Substitutions in a 64-Residue Minibinder Against a Chloroflexota Heme-Binding Protein

The target is a heme-binding protein from Chloroflexota; the sequence shown may be one domain of it.

Target sequence: MCPLFFLAYIGVSVIPTNRRFTMYDKPMLSLEQAQAAVAAMIADYNEDTNRRKVDMAVVDDAGNLLAYARMDRCLRPTFALRKAYTSAVRGMDTLAFSEQLSSQRRSIESFGDSQLIALPGGVVVMKEGAVVGAIGVGGLPSGIDDQSIAQAGLAAMNI

Starting minibinder sequence: MEKIEPSKNKKGDQVLAMKDGDKITVVLFKDGKPKVKKMTEDEYQEFLKKFDADDEEAYEKYFS

Structure prediction before any mutation:
Amino acid sequence: MCPLFFLAYIGVSVIPTNRRFTMYDKPMLSLEQAQAAVAAMIADYNEDTNRRKVDMAVVDDAGNLLAYARMDRCLRPTFALRKAYTSAVRGMDTLAFSEQLSSQRRSIESFGDSQLIALPGGVVVMKEGAVVGAIGVGGLPSGIDDQSIAQAGLAAMNI
Amino acid sequence: MEKIEPSKNKKGDQVLAMKDGDKITVVLFKDGKPKVKKMTEDEYQEFLKKFDADDEEAYEKYFS
Repeated sequence: MCPLFFLAYIGVSVIPTNRRFTMYDKPMLSLEQAQAAVAAMIADYNEDTNRRKVDMAVVDDAGNLLAYARMDRCLRPTFALRKAYTSAVRGMDTLAFSEQLSSQRRSIESFGDSQLIALPGGVVVMKEGAVVGAIGVGGLPSGIDDQSIAQAGLAAMNI
Repeated sequence: MEKIEPSKNKKGDQVLAMKDGDKITVVLFKDGKPKVKKMTEDEYQEFLKKFDADDEEAYEKYFS
């Protein structure tokens, strides 16, 4: 006999079942995608090697490193890792994060995470509304130019 | 950024592209190696027409 009558009486507040917990699936960046991104970023940098040297990082949605490269003689402290980390955990490009801080008159220290950086050059990787990772580039005088290289990495991922 | 649908020609070379405002970042994979260029929408459409037609000018004009 139909269980529909049973649902009509108890469906309001409590479902007395031994159901297993729901698990959610999510897309994840592959190592192959991260490596393709780094290769494309190196190719984009090589279009003008008179520029300052860069480093390049790809992280997953938790900010864990998937792939990294540093051009020979990139001697300054690397910001690619922090930019990628920031974009992953904030779910936005570091340029957008910088604009958010300015518009809200909010200090970066208020987030309580000393790894965050609000310099352009971090690019979030999104798939169907979910953060699946991020890319970071550091070393050029303008973070907008760092971001342009990171966007070449994003294009190569075929997201 | 906005993804543009991938293209592949008869040689098996692949084009991936993403649009950001008025600029398109184009990645050409030839023999498994990437080349990168930034194009306007009009340049991309001309490039893609030649690329799809297996016209060597796609490579020479846009990726030389």

Every structure and every binding outcome described here is a computed prediction, and none has been measured.

The first mutant is compared with the starting design, which serves as the baseline. It carries K38M. K38 sits on the binder's strand 4, where it forms a salt bridge with target D44 and hydrogen bonds to both the side chain and the backbone of target S148. The mutant comes out far behind in the prediction, and the baseline stands. M38 makes no lasting contact with the target. Methionine has neither the charge to pair with D44 nor a polar group suited to S148, which probably explains the loss.

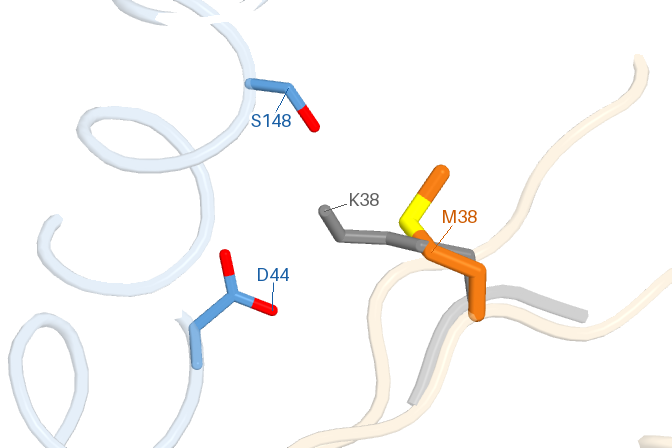
Close-up of K38M, with the old side chain in gray, the new one in orange and target residues D44 and S148 in blue. Only one of the repeated predictions is pictured each time, with dashes for its possible hydrogen bonds; the description keeps to bonds found in a majority of the models.

The next mutant combines K3Q + T25R. K3, in the binder's N-terminal loop, hydrogen-bonds to N158 and to the backbone of I159 and lies against both target residues. T25, on strand 3, rests against target A152. The pair is computed to be unfavorable, by a plain margin, and is not kept. Q3 retains only a slight touch on I159. R25 gains hydrogen bonds to Q151 and to the backbone of S148, and lies along Q151, A152 and A155, but binder D20 loses its hydrogen bond to Q151 and K38 loses its salt bridge with D44 and its bond to the S148 backbone. One plausible reason is that a second positive charge near S148 disturbs K38; the share owed to K3Q is unknown.

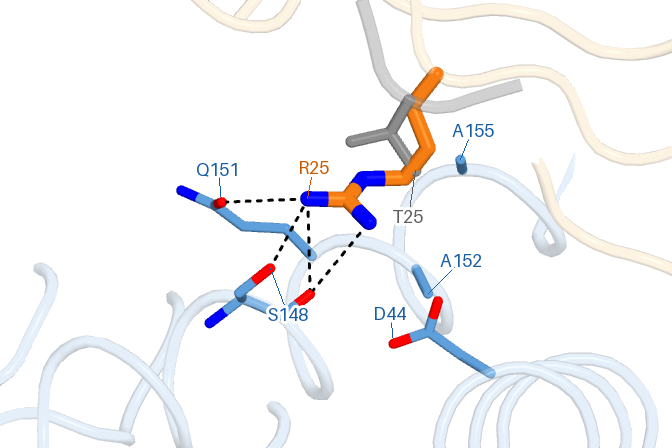
Close-up of T25R, with target residues S148, Q151, A152 and A155 among those drawn.

V36Y is tested alone. V36 is a strand 4 residue whose small, greasy side chain nestles against target A40, D44 and A152. The substitution is predicted to be severely damaging, so V36 stays in the baseline. The model does not place Y36 reliably, so its contacts cannot be read. Tyrosine is much larger than valine, and lack of room is a likely cause.

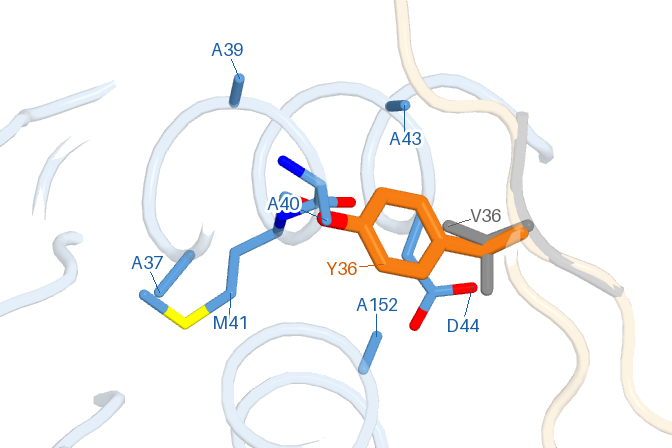
Close-up of V36Y laid onto the earlier design's pose, with target residues A40, D44 and A152 among those drawn.

Two neighboring strand 2 positions change together in L16I + M18F. L16 covers target A156 and N158, while M18 covers L154 and A155. Predicted affinity decreases sharply, and neither substitution is carried forward. Neither new side chain has a trustworthy position. Both replacements are still hydrophobic, so loss of greasy character is not the explanation; a mismatch of shape is possible, but the contacts do not show it.

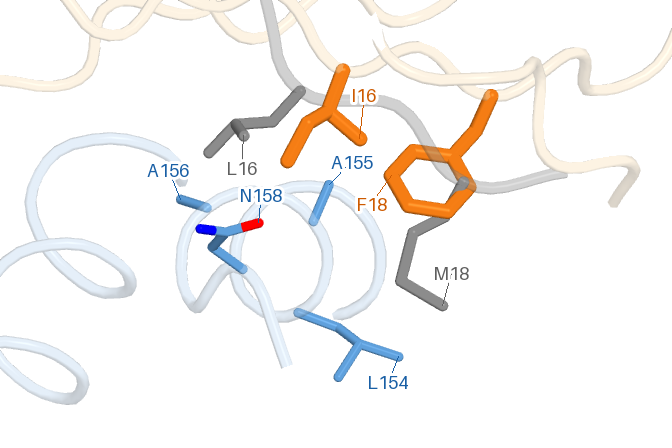
Close-up of L16I + M18F, with target residues L154, A155, A156 and N158.

K37R alters the strand 4 lysine that forms a salt bridge with target E47. The mutant is predicted to be tolerated, ranking about level with the baseline, which is left as it was. R37 keeps the salt bridge with E47, although neighboring K38 loses its own with D44. Lysine and arginine both carry a positive charge, which probably accounts for the near-equal result.

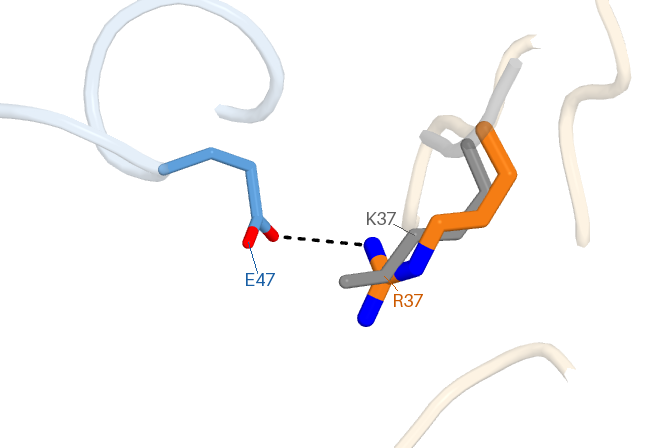
Close-up of K37R beside target residue E47.

K3F + T25I returns to two positions already examined in the baseline. K3 supplies the hydrogen bonds to N158 and to the backbone of I159, and T25 the contact with A152. This mutant falls far behind in the prediction, and the baseline is unchanged. Neither F3 nor I25 is placed with confidence. Phenylalanine cannot replace the hydrogen bonds made by the lysine side chain, which may contribute, but the effect of T25I cannot be separated here.

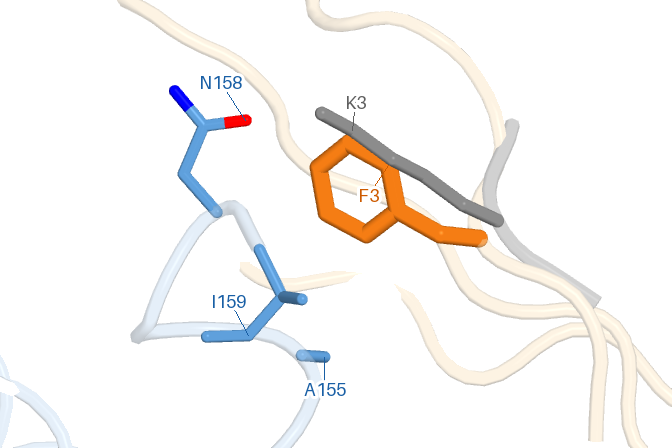
Close-up of K3F laid onto the earlier design's pose, with target residues A155, N158 and I159.

V27D + V36T makes two greasy positions more polar. V27, on strand 3, rests against target A155 and A156; V36, on strand 4, against A40, D44 and A152. The combination is computed to be highly unfavorable, and both valines remain. The model offers no reliable position for D27 or T36. A charged aspartate is a poor partner for alanines, a likely part of the problem, though the two effects are not isolated.

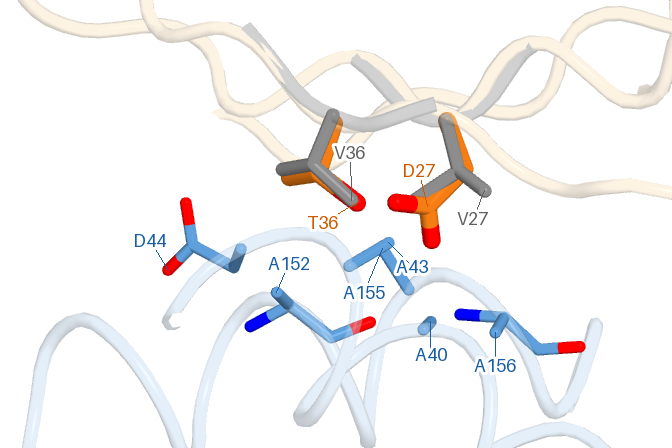
Close-up of V27D + V36T laid onto the earlier design's pose, with target residues A40, D44, A152, A155 and A156 among those drawn.

In L16M + K38E, one hydrophobic residue replaces another at L16, which touches A156 and N158, while K38, the partner of D44 and S148, exchanges its positive charge for a negative one. Predicted affinity decreases by a large margin, and the pair is dropped. Neither M16 nor E38 settles into a dependable pose. E38 would bring a negative charge toward the negative D44, so repulsion is a reasonable inference; what L16M contributes is unclear.

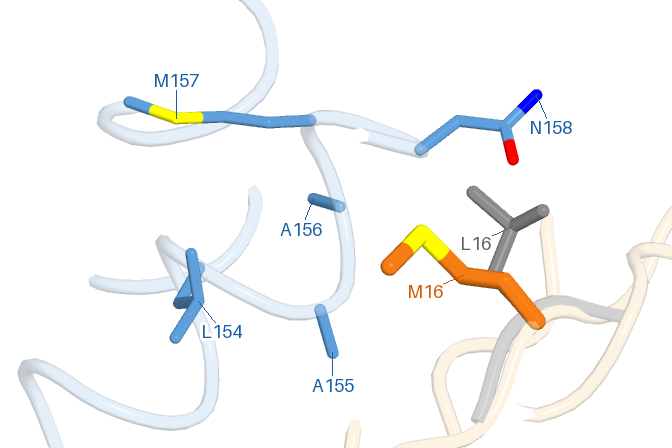
Close-up of L16M laid onto the earlier design's pose, with target residues L154, A155, A156, M157 and N158.

F29S + P34E changes two positions that face alanines. F29, on strand 3, lies against target A156, and P34, on strand 4, lies against A39 and A40. The mutant is predicted to be strongly damaging, leaving the baseline in place. Neither S29 nor E34 can be located with any certainty. Both substitutions trade a hydrophobic side chain for a polar or charged one, which suits alanine poorly, but the damage cannot be divided between them.

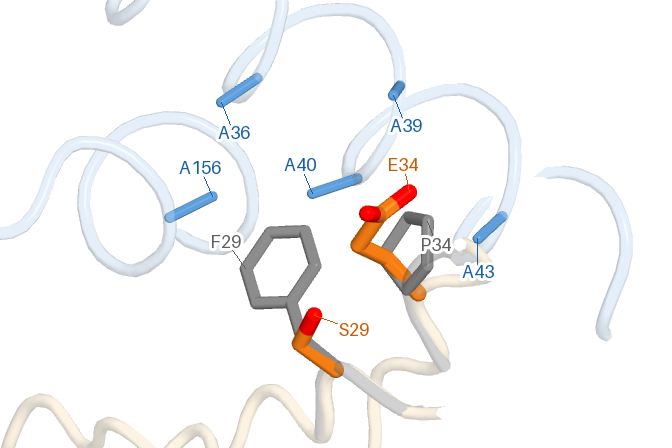
Close-up of F29S + P34E laid onto the earlier design's pose, with target residues A39, A40 and A156 among those drawn.

V36F + K37Y puts aromatic rings at adjacent strand 4 positions. V36 contacts A40, D44 and A152, and K37 holds its salt bridge with E47. The pair comes out far behind in the prediction and is discarded. Both new side chains lack a reliable placement. Tyrosine has no positive charge to offer E47, and phenylalanine, like the tyrosine tried at position 36, is much bulkier than valine; either change could be responsible.

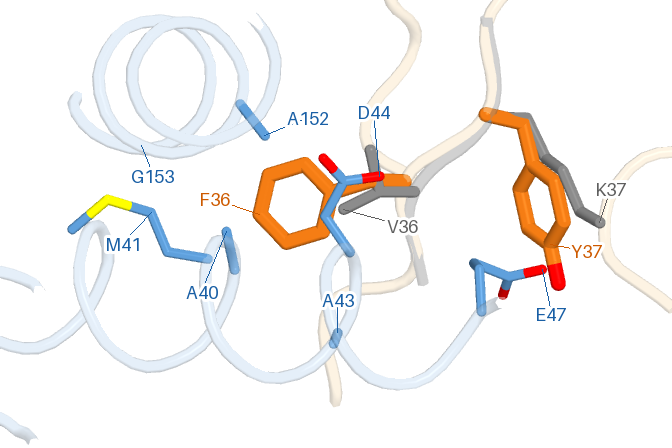
Close-up of V36F + K37Y laid onto the earlier design's pose, with target residues A40, D44, E47 and A152 among those drawn.

P6T + K38T joins a minor loop position to a major strand one. P6 makes only marginal contact with target N158, whereas K38 engages D44 and S148. The mutant is computed to be very unfavorable, and the baseline keeps both original residues. T6 and T38 are not modelled with confidence. Threonine at position 38 is short and uncharged, so it cannot form the salt bridge with D44; that is the likelier source of the loss, though P6T is not tested alone.

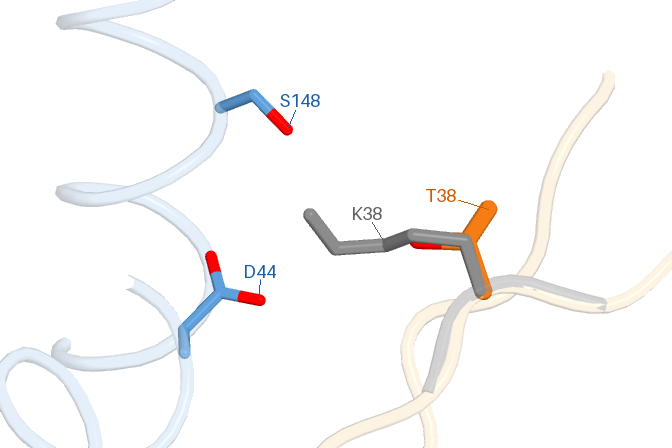
Close-up of K38T laid onto the earlier design's pose, with target residues D44 and S148.

L16Q + D20L exchanges character between two strand 2 positions: a greasy residue becomes polar and a polar one greasy. L16 covers A156 and N158, and D20 hydrogen-bonds to Q151. Predicted affinity drops steeply, and neither substitution is retained. Q16 still touches N158 but no longer A156, while L20 lies against Q151 without a hydrogen bond. K38 also loses its bond to the S148 backbone. Polarity is now mismatched at both positions, a plausible combined cause.

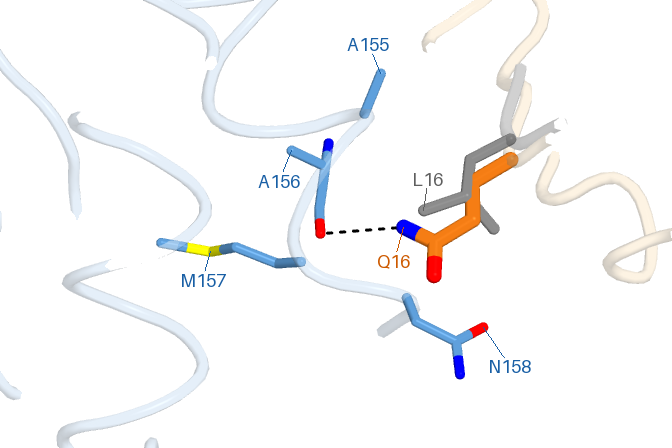
Close-up of L16Q, with target residues A155, A156, M157 and N158.

D20N + T25I also works near Q151. D20, on strand 2, hydrogen-bonds to that residue, and T25, on strand 3, rests against A152. The mutant comes out ahead in the prediction by a plain margin, and both substitutions enter the baseline. N20 preserves the hydrogen bond to Q151, and I25 lies against Q151 and A155. K38 loses both hydrogen bonds at S148 but keeps its salt bridge with D44. The larger hydrophobic surface of isoleucine probably helps, although D20N may share the credit.

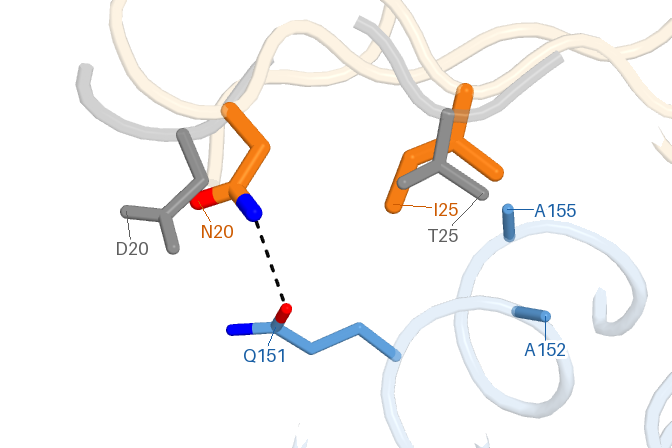
Close-up of D20N + T25I, with target residues Q151, A152 and A155.

K38R is made on this new baseline, in which K38 retains only the salt bridge with D44. The substitution is predicted to be advantageous, again by a plain margin, and R38 joins N20 and I25 in the baseline. R38 maintains the salt bridge and adds hydrogen bonds to the side chain and backbone of S148; I25 also gains contact with A152. Arginine has the same charge as lysine but more hydrogen-bonding capacity, a likely reason for the gain.

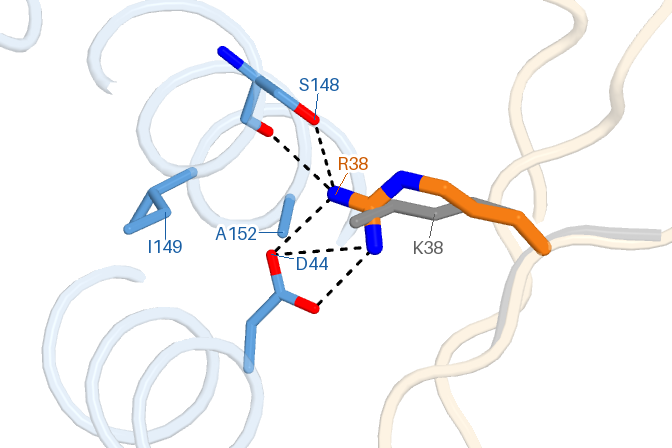
Close-up of K38R, with target residues D44, S148, I149 and A152.

L16Y replaces the strand 2 leucine that lies against A156 and N158. The mutant is predicted to be tolerated, neither clearly ahead nor clearly behind, and L16 is kept. Y16 touches the same two target residues. Tyrosine combines a broad aromatic surface with a polar hydroxyl, which may be why it can stand in for leucine beside an alanine and an asparagine.

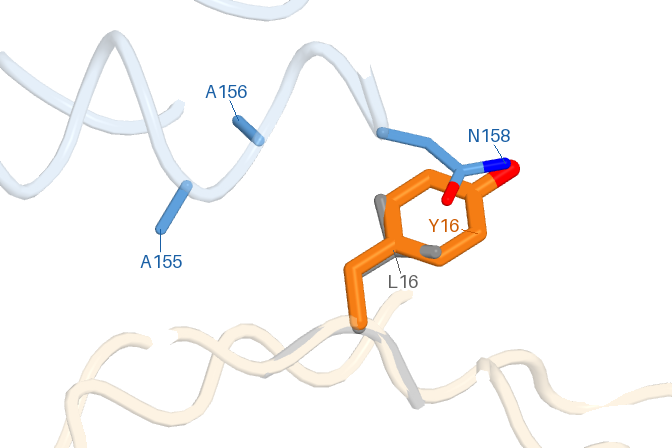
Close-up of L16Y, with target residues A155, A156 and N158.

Q14N + R38Y pairs a strand 2 position at the edge of the contact area with the central R38. Q14 has only a faint contact with N158; R38 forms the salt bridge with D44 and the hydrogen bonds at S148. The pair is predicted to be severely damaging, and the baseline does not change. N14 has no lasting contact. Y38 hydrogen-bonds to D44 and lies against it, but the salt bridge and both S148 bonds are gone, and V36 loses A152. The missing positive charge is the probable main cause.

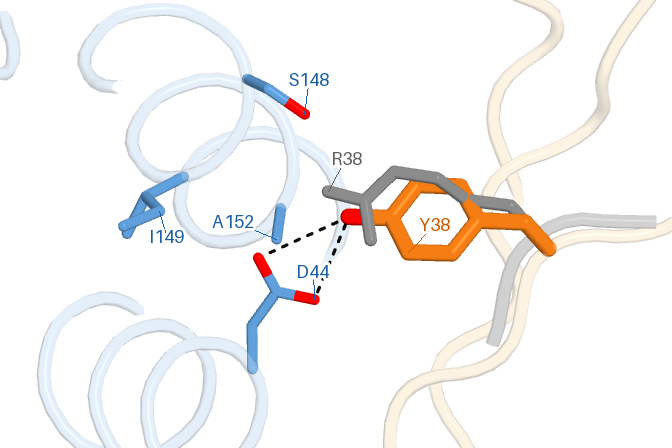
Close-up of R38Y, with target residues D44, S148, I149 and A152.

M18N + R38K changes M18, which covers L154 and A155, and returns position 38 to lysine, replacing the arginine that engages D44 and S148. The mutant is computed to be unfavorable, by a plain margin, so M18 and R38 stay. N18 keeps A155 but loses L154, and K38 keeps only the salt bridge. Since K38R alone had raised predicted affinity, its reversal likely accounts for some of the loss; the share owed to the more polar N18 is not isolated.

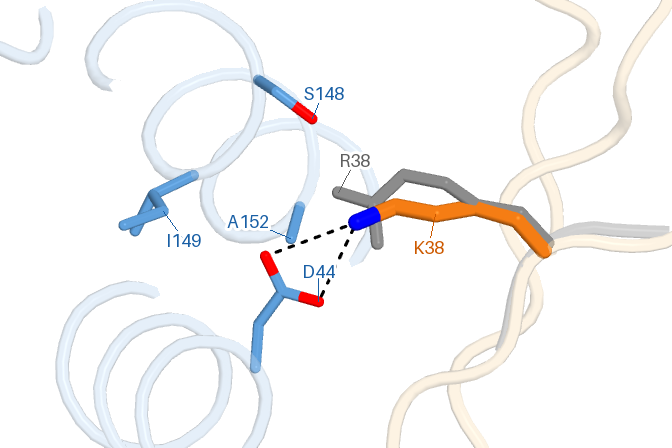
Close-up of R38K, with target residues D44, S148, I149 and A152.

M1H + K3L alters the N-terminal loop. M1 lies against Q151 and L154, and K3 hydrogen-bonds to N158 and to the backbone of I159 while resting against I159. Predicted affinity decreases plainly, and both original residues are retained. H1 keeps L154 but not Q151; L3 keeps only its contact with I159. M18 gains Q151, while V36 loses A152. Leucine cannot make the hydrogen bonds of the lysine side chain, a likely contributor alongside the change at M1.

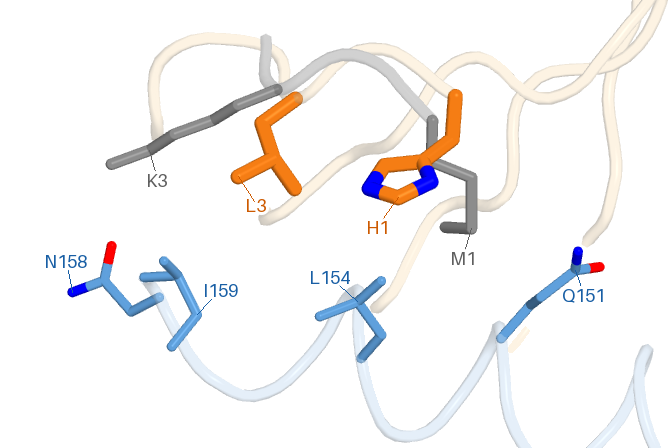
Close-up of M1H + K3L, with target residues Q151, L154, N158 and I159.

The best design overall is therefore the starting minibinder with D20N + T25I + K38R, and its predicted affinity is far higher than that of the start.

Final minibinder sequence: MEKIEPSKNKKGDQVLAMKNGDKIIVVLFKDGKPKVKRMTEDEYQEFLKKFDADDEEAYEKYFS

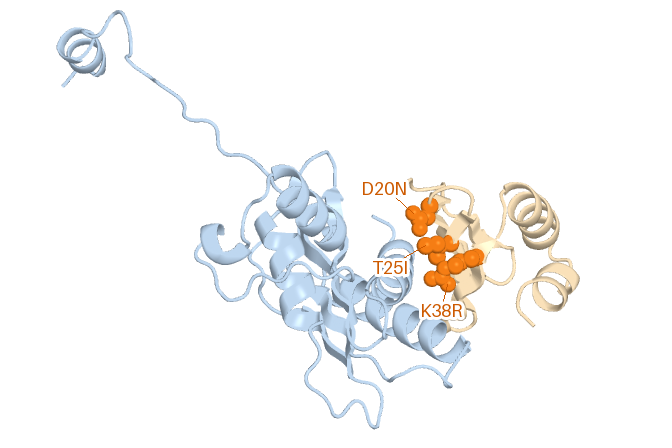
The whole final complex, with the target in pale blue, the binder in pale orange and the side chains that differ from the start as orange spheres.

Taken together, the predictions favor a binder that lays a compact hydrophobic face on the target's alanine-rich helices and surrounds it with well-matched polar contacts. Position 38 carries the clearest lesson. It needs a positive charge for D44, and arginine is favored over lysine, probably because it also reaches S148. Methionine fails there alone, and glutamate, threonine and tyrosine all fail in pairs. Position 37 likewise suits a positive charge facing E47: lysine and arginine rank about equally, while tyrosine was tried only beside V36F.

Position 36 favors valine against A40, D44 and A152. Tyrosine is strongly unfavorable by itself, and phenylalanine and threonine appear only in losing pairs. Position 16 accepts leucine or tyrosine, but the losses with isoleucine, methionine and glutamine all came with a second substitution. Methionine at 18, valine at 27, phenylalanine at 29 and proline at 34 are best kept, with the caution that their replacements were never tested singly.

Isoleucine at 25 appears in the favored design together with asparagine at 20, which keeps the hydrogen bond to Q151. Yet isoleucine also appears in a losing pair with K3F, so its benefit may depend on the rest of the interface. In the N-terminal loop, lysine at 3 is favored for its hydrogen bonds to N158 and the I159 backbone, and methionine at 1 for its contact with Q151 and L154, though every alternative at either position was tested in a pair. The main things to avoid are losing the positive charge opposite D44, placing a bulky ring at 36 and, with less certainty, putting polar or charged side chains against the alanines.